The target is a histidine kinase domain-containing protein from Nitrosopumilales, and the binder is a nanobody. The site poses a mixed chemical problem. Its centre is greasy: Ile58 and Pro59 lie in a loop, Ile62 and Ile66 follow on a helix, and Phe71 sits in another loop nearby. Around that centre the surface turns polar, with Asn31 and Thr57 on one side and the strand residues Thr73, Lys74 and Ser75 on another. Asp61 places a negative charge right beside the greasy patch. A binder has to cover the oily part, answer the charge, and satisfy the polar rim.

No laboratory binding data stand behind any of this: the structures and the outcomes are all computed predictions.

Target: MPTADVKISCDPIRMTLVFTNLLTNAIDAINGSGAISVKVKQTKNKIIIDFENSGPTIPQDIMEKIFDPLFTTKSNGTGLGLPTCKKIVRQHNGDISVKNNPTTFTIELPQ

Starting nanobody: DVQLQASGGGSVQAGGSLRLSCVASQNNVRFSFMGWYRQVPGSQRERVALILGGNINYAGSVEGRFTISRDNAKNSIYLQMNNLKPEDSAVYYCRAHNNYDYWGQGTQVTVSS

Residues are numbered sequentially along each chain as shown, so antibody numbering schemes do not apply.

In the starting model, the binder's CDR1 reaches the target with Arg30 on Asn31, Ser32 at Pro56 and Thr57, and Phe33 on Pro59 and Ile62. In CDR2, Leu50 and Asn57 meet Phe71, Leu52 covers Ile58 and Ile66, and Asn55 touches Thr73 and Leu82. Framework residue Glu63 hydrogen-bonds to Thr72. In CDR3, Arg95 forms a salt bridge with Asp61, while His97 and Asn99 hydrogen-bond to Thr57. This is the first working design.

### Mutant 1: H97Y

Checked H97Y in silico; it looks like a binder downgrade, and the working design stays unchanged. His97, in CDR3, hydrogen-bonds to the target's Thr57 and lies against Ile58 and Pro59. The model does not settle on a reliable position for Tyr97, so its new contacts cannot be read. Tyrosine is aromatic and can hydrogen-bond too, so perhaps its greater size is what this spot accommodates poorly.

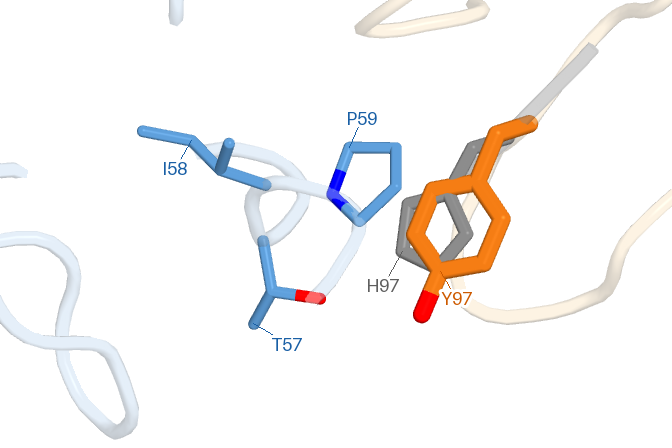
H97Y in close-up, with the old side chain in gray, the new one in orange, and the target's Thr57, Ile58 and Pro59 in blue. Only one of the repeated predictions is pictured each time, with dashes for its possible hydrogen bonds; the description keeps to bonds found in a majority of the models.

### Mutant 2: L52F

Flagging L52F: probably indistinguishable from the working design, which is kept. Leu52 sits in CDR2 and covers the target's Ile58 and Ile66. Phe52 keeps Ile66, gives up Ile58, and reaches Phe71 and Thr72 instead. Elsewhere, the binder's Asn55 loses Thr73 and His97 loses Ile58. The new aromatic contacts may simply be offset by those losses.

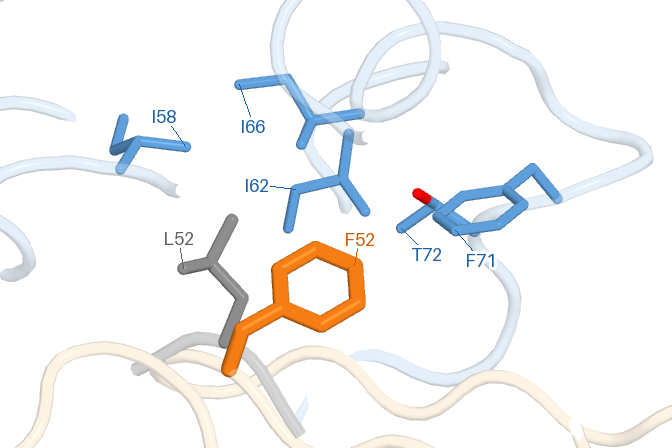
L52F in close-up, with the target's Ile58, Ile62, Ile66, Phe71 and Thr72.

### Mutant 3: R30G with F33V

As long as R30G and F33V are included together, the binder is predicted to underperform the working design, which stands. Both mutations are in CDR1, and both shorten a side chain. Arg30 rests on the target's Asn31, and Phe33 on Pro59 and Ile62. Neither replacement is placed reliably. Lost side-chain surface is a plausible cause, but the pair does not show which mutation matters more.

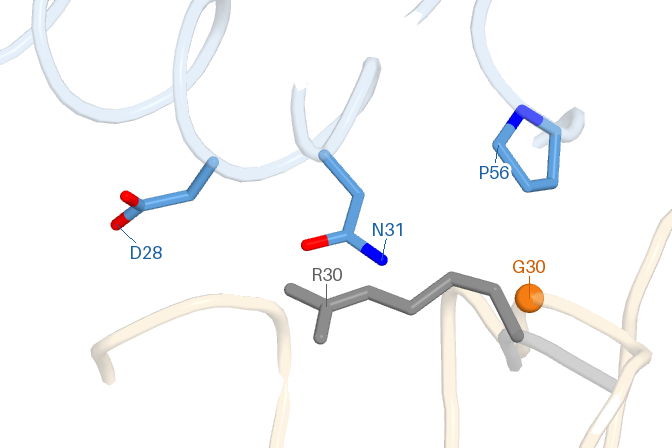
R30G in close-up, laid onto the earlier design's pose, with the target's Asp28, Asn31 and Pro56.

### Mutant 4: R95I

According to the prediction, R95I makes the binder far worse at holding the target, and the working design is retained. Arg95, in CDR3, forms a salt bridge with the target's Asp61. Isoleucine has no charge to offer, and the model finds no dependable position for it. Leaving Asp61 without its partner is the likely cost.

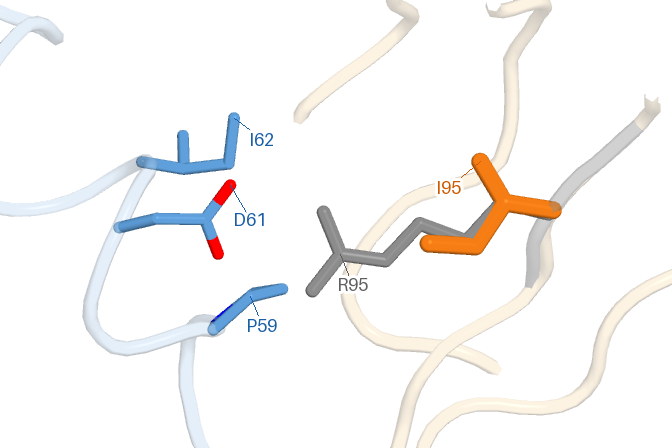
R95I in close-up, laid onto the earlier design's pose, with the target's Pro59, Asp61 and Ile62.

### Mutant 5: R30A

Entry: R30A, binder against the target, a predicted regression from the working design, which does not change. Here CDR1 position 30 is altered alone. Arg30's long side chain lies over the target's Asn31; alanine is a stub, and its placement is uncertain. The result suggests that position 30 needs some reach, and that its loss could have contributed to the decline of the R30G and F33V pair.

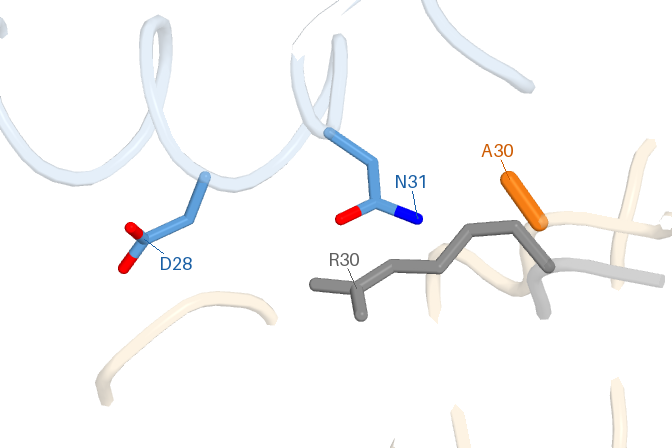
R30A in close-up, with the target's Asp28 and Asn31.

### Mutant 6: L52R

Checked L52R in silico; it looks like a binder downgrade, and a large one, so the working design remains. Leu52 in CDR2 faces the target's Ile58 and Ile66, both purely greasy. Phenylalanine held its own at this position, whereas arginine gets no reliable placement. The probable reason is that a charged side chain gains nothing from an oily surface and pays to leave water.

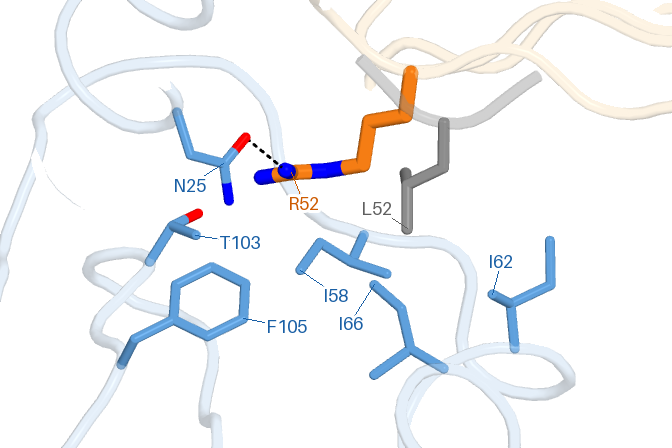
L52R in close-up, with the target's Asn25, Ile58, Ile62, Ile66, Thr103 and Phe105.

### Mutant 7: N98R

Flagging N98R: probably indistinguishable from the working design, which is carried on as it was. Asn98 in CDR3 only grazes the target's Pro56. Arg98 lies properly against Pro56, and its backbone hydrogen-bonds to Thr57. In exchange, neighbouring Asn99 loses its own hydrogen bonds to Thr57, and Asn55 loses Thr73. The gains and losses appear to cancel.

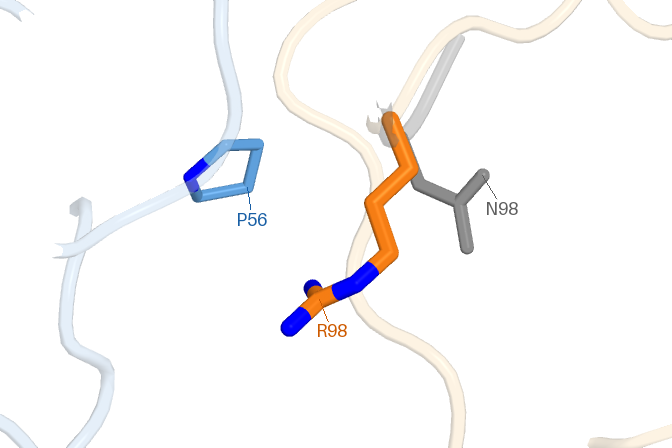
N98R in close-up, with the target's Pro56.

### Mutant 8: R95Q

As long as R95Q is included, the binder is predicted to underperform the working design by a wide margin, and the mutation is not kept. Arg95 pairs with the target's Asp61. Glutamine is polar but neutral, and the model cannot place it with confidence. As with isoleucine, the missing positive charge is the likeliest explanation; polarity alone does not seem to replace it.

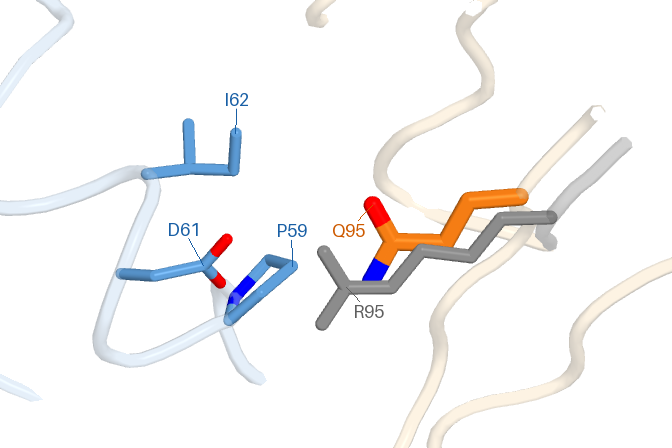
R95Q in close-up, with the target's Pro59, Asp61 and Ile62.

### Mutant 9: R30Y

According to the prediction, R30Y makes the binder better at holding the target, and it becomes part of the working design. Arg30 in CDR1 met only Asn31. Tyr30 keeps Asn31, adds Ala29 and Pro56, and hydrogen-bonds to the backbone of Asp28. A broad aromatic ring probably suits this mix of small, polar and proline surface, where glycine and alanine offer little to cover it.

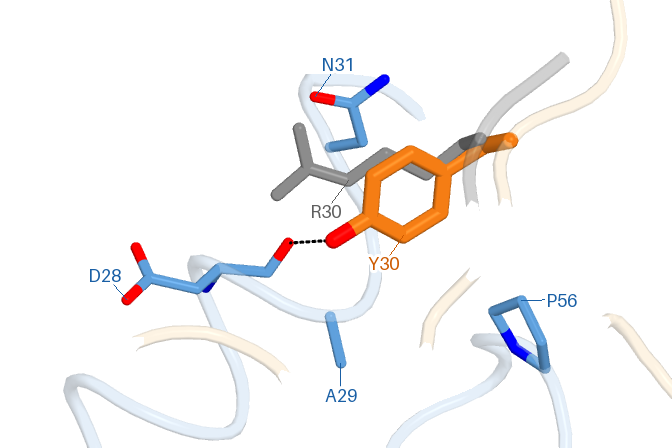
R30Y in close-up, with the target's Asp28, Ala29, Asn31 and Pro56.

### Mutant 10: R95K

Entry: R95K, binder against the target, a predicted regression from the working design, which keeps Arg95. Lys95 preserves the positive charge and the salt bridge with the target's Asp61. Elsewhere, the binder's Tyr37 even gains a hydrogen bond to Asp61, and Ile56 gains contact with Ser75. The listed contacts therefore do not explain the decline. Charge appears necessary here, but not sufficient.

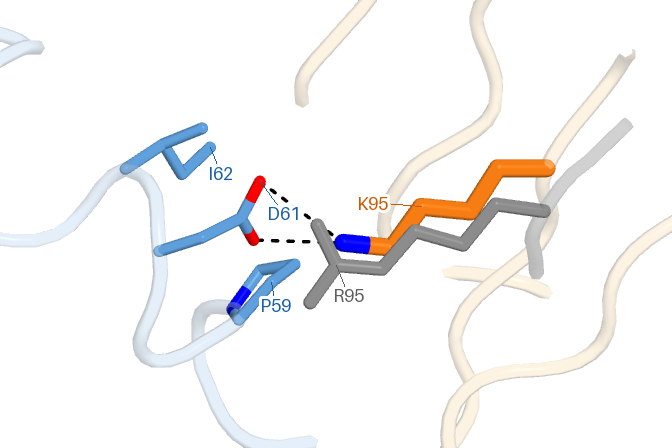
R95K in close-up, with the target's Pro59, Asp61 and Ile62.

### Mutant 11: L50W

Checked L50W in silico; it looks like a binder upgrade, and Trp50 joins the working design. Leu50 in CDR2 touched the target's Phe71; Trp50 lies on Ile62 instead. Nearby, Gly54 gains a backbone-to-backbone hydrogen bond with Asn76, while Asn55 packs on Leu82 and hydrogen-bonds to its backbone. The large aromatic surface may help directly, though the improved CDR2 contacts around it could matter as much.

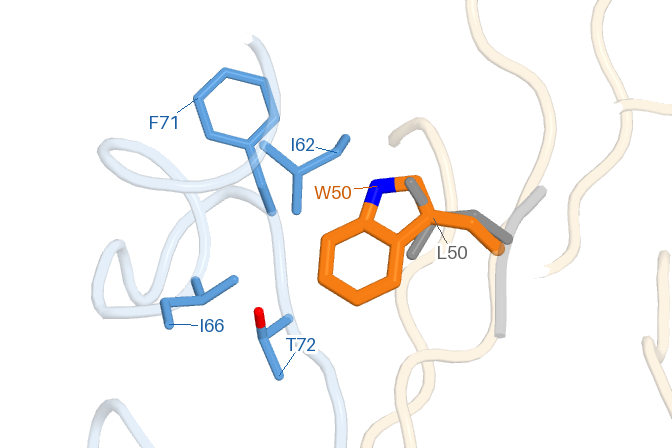
L50W in close-up, with the target's Ile62, Ile66, Phe71 and Thr72.

### Mutant 12: R95F

Flagging R95F: probably far looser than the working design, which is left intact. Arg95's salt bridge with the target's Asp61 disappears, and Phe95 makes only slight contact with Pro59. Trp50 also loses Ile62, and the backbone hydrogen bonds from Gly54 to Asn76 and from Ile56 to Lys74 are gone. An uncharged ring probably cannot compensate for leaving Asp61 unpaired.

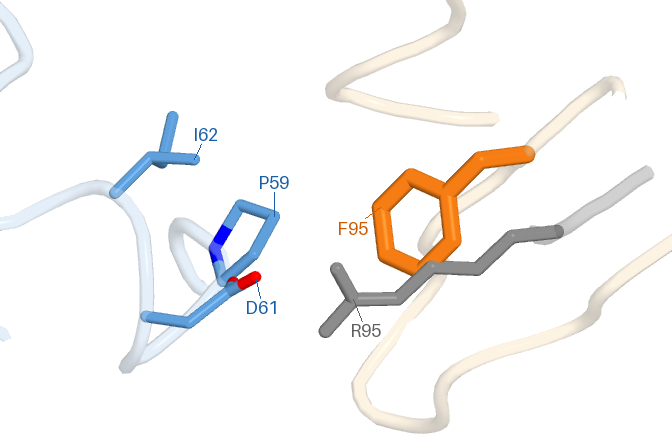
R95F in close-up, with the target's Pro59, Asp61 and Ile62.

### Mutant 13: F33L with N57S

As long as F33L and N57S are included together, the binder is predicted to outbind the working design, so both are carried forward. In CDR1, Phe33 touched the target's Pro59 and Ile62; Leu33 keeps Pro59. In CDR2, Ser57 retains Asn57's hydrogen bond to the backbone of Phe71 and its packing there, but gives up Thr72, which Asn55 now contacts. Gly54 gains a backbone bond with Ser75, while Ile56 loses one with Lys74. These mixed changes do not clearly explain the gain, and neither mutation can claim it alone.

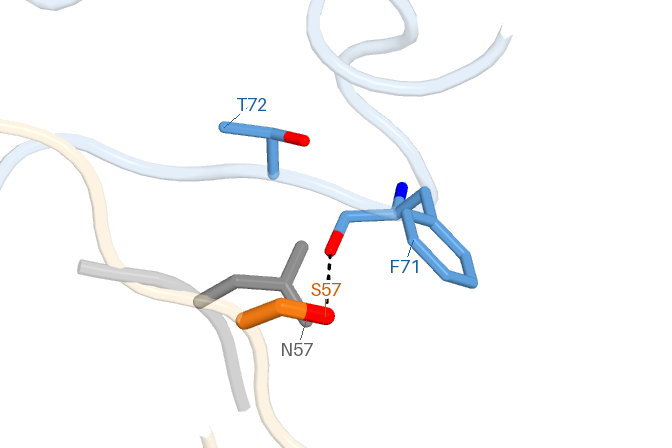
N57S in close-up, with the target's Phe71 and Thr72.

### Mutant 14: I56V

According to the prediction, I56V makes the binder no better or worse at holding the target, and Ile56 stays in the working design. This CDR2 residue bonds backbone-to-backbone with the target's Thr73 and packs on Ser75. Val56 keeps both contacts and also touches Thr73. The two side chains are similar, greasy and branched, which likely accounts for the small effect.

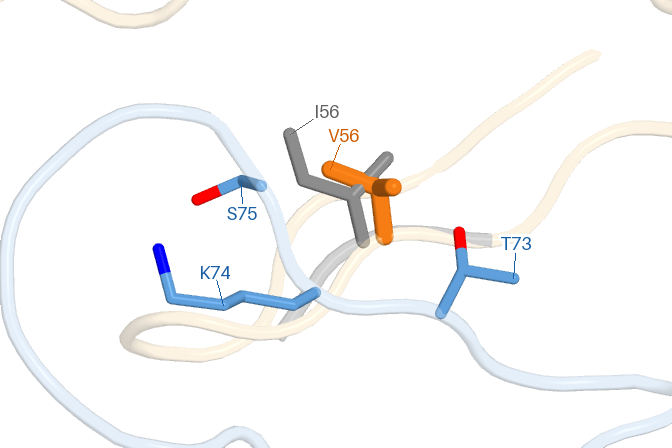
I56V in close-up, with the target's Thr73, Lys74 and Ser75.

### Mutant 15: W50L with L52F

Entry: W50L and L52F, binder against the target, a predicted improvement on the working design, which takes up both. Position 50 returns to its original leucine, which makes only marginal contact with the target's Ile62 and Phe71. Phe52 trades Ile58 for Ile62, Ile66, Phe71 and Thr72. Ile56 gains backbone bonding and packing at Lys74, and Tyr58's backbone bonds to Thr73; Gly54 loses its bond with Ser75. Phe52 may be taking over the greasy surface that Trp50 covered, but the mutations arrive together, and L52F alone made no clear difference in the starting design.

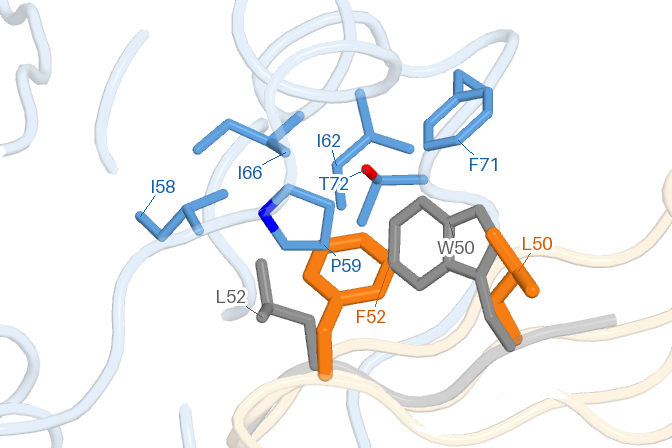
L52F and W50L in close-up, with the target's Ile58, Pro59, Ile62, Ile66, Phe71 and Thr72.

### Mutant 16: I56K with R95K

Checked I56K and R95K together in silico; the pair looks like a severe binder downgrade, and the working design is unchanged. Lys56 keeps its backbone bond with the target's Thr73 and touches Ser75, but loses Lys74 and Asn76. Lys95 barely reaches Asp61, where Arg95 held a salt bridge and also packed on Pro59. Tyr58 loses its contacts with Thr73 and Lys74, and Gly54 exchanges Asn76 for Ser75. Placing a positive charge near Lys74 may hurt, but the separate costs cannot be divided.

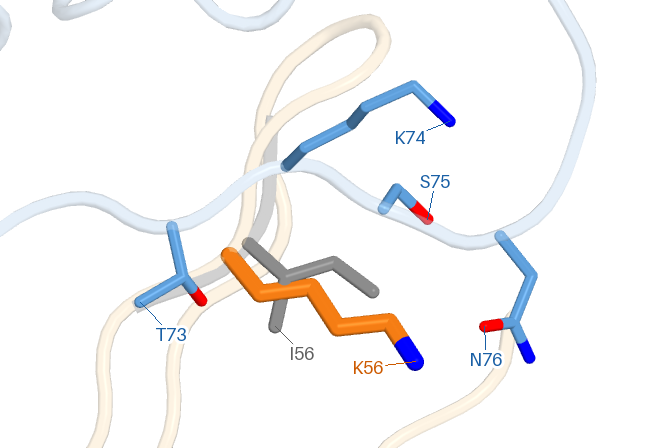
I56K in close-up, with the target's Thr73, Lys74, Ser75 and Asn76.

### The overall best

The best design is the one formed at W50L with L52F. It differs from the starting nanobody by R30Y, F33L, L52F and N57S, and is predicted to bind far better.

Final nanobody: DVQLQASGGGSVQAGGSLRLSCVASQNNVYFSLMGWYRQVPGSQRERVALIFGGNISYAGSVEGRFTISRDNAKNSIYLQMNNLKPEDSAVYYCRAHNNYDYWGQGTQVTVSS

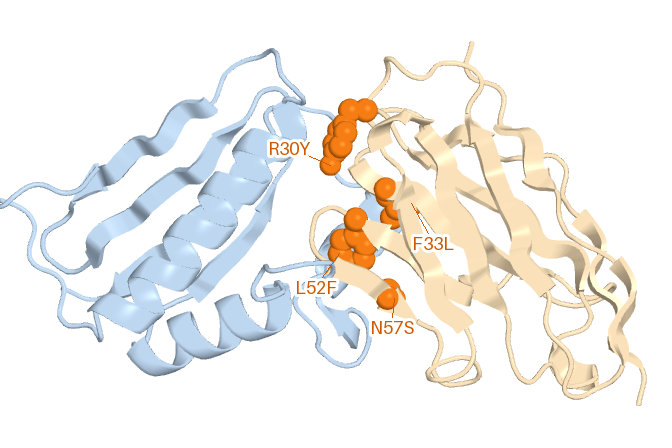
The whole final complex, with the target in pale blue, the binder in pale orange, and the side chains that differ from the start shown as orange spheres.

### What this target wants from a binder

The predictions most firmly favor arginine at binder position 95, facing the target's Asp61. Neutral replacements, whether greasy, polar or aromatic, all fare far worse, and lysine also falls short despite its charge. The binder's Asp101 lies near Asp61 as well, a like-charge pairing that remains untested.

At position 30, they favor a broad aromatic side chain over Ala29, Asn31 and Pro56; tyrosine surpasses arginine, while alanine falls below it. Position 52 should stay greasy. Leucine and phenylalanine both work there, with phenylalanine's benefit apparently dependent on its surroundings, and arginine is strongly disfavored. Position 50 accepts leucine or tryptophan, but its best choice seems tied to what occupies position 52.

Along the target's Thr73 to Asn76 edge, the CDR2 backbone does much of the work. Isoleucine or valine suits position 56; lysine there is suspect, though it was seen only alongside R95K. Leucine at 33 and serine at 57 are favored as a pair, without separate proof for either. In CDR3, His97 is worth keeping over tyrosine, together with Asn99's hydrogen bonds to Thr57, while arginine at 98 brings no clear benefit.

Above all, the predictions favor keeping Asp61 paired with arginine, covering the greasy centre with greasy side chains, and preserving the hydrogen bonds around its rim.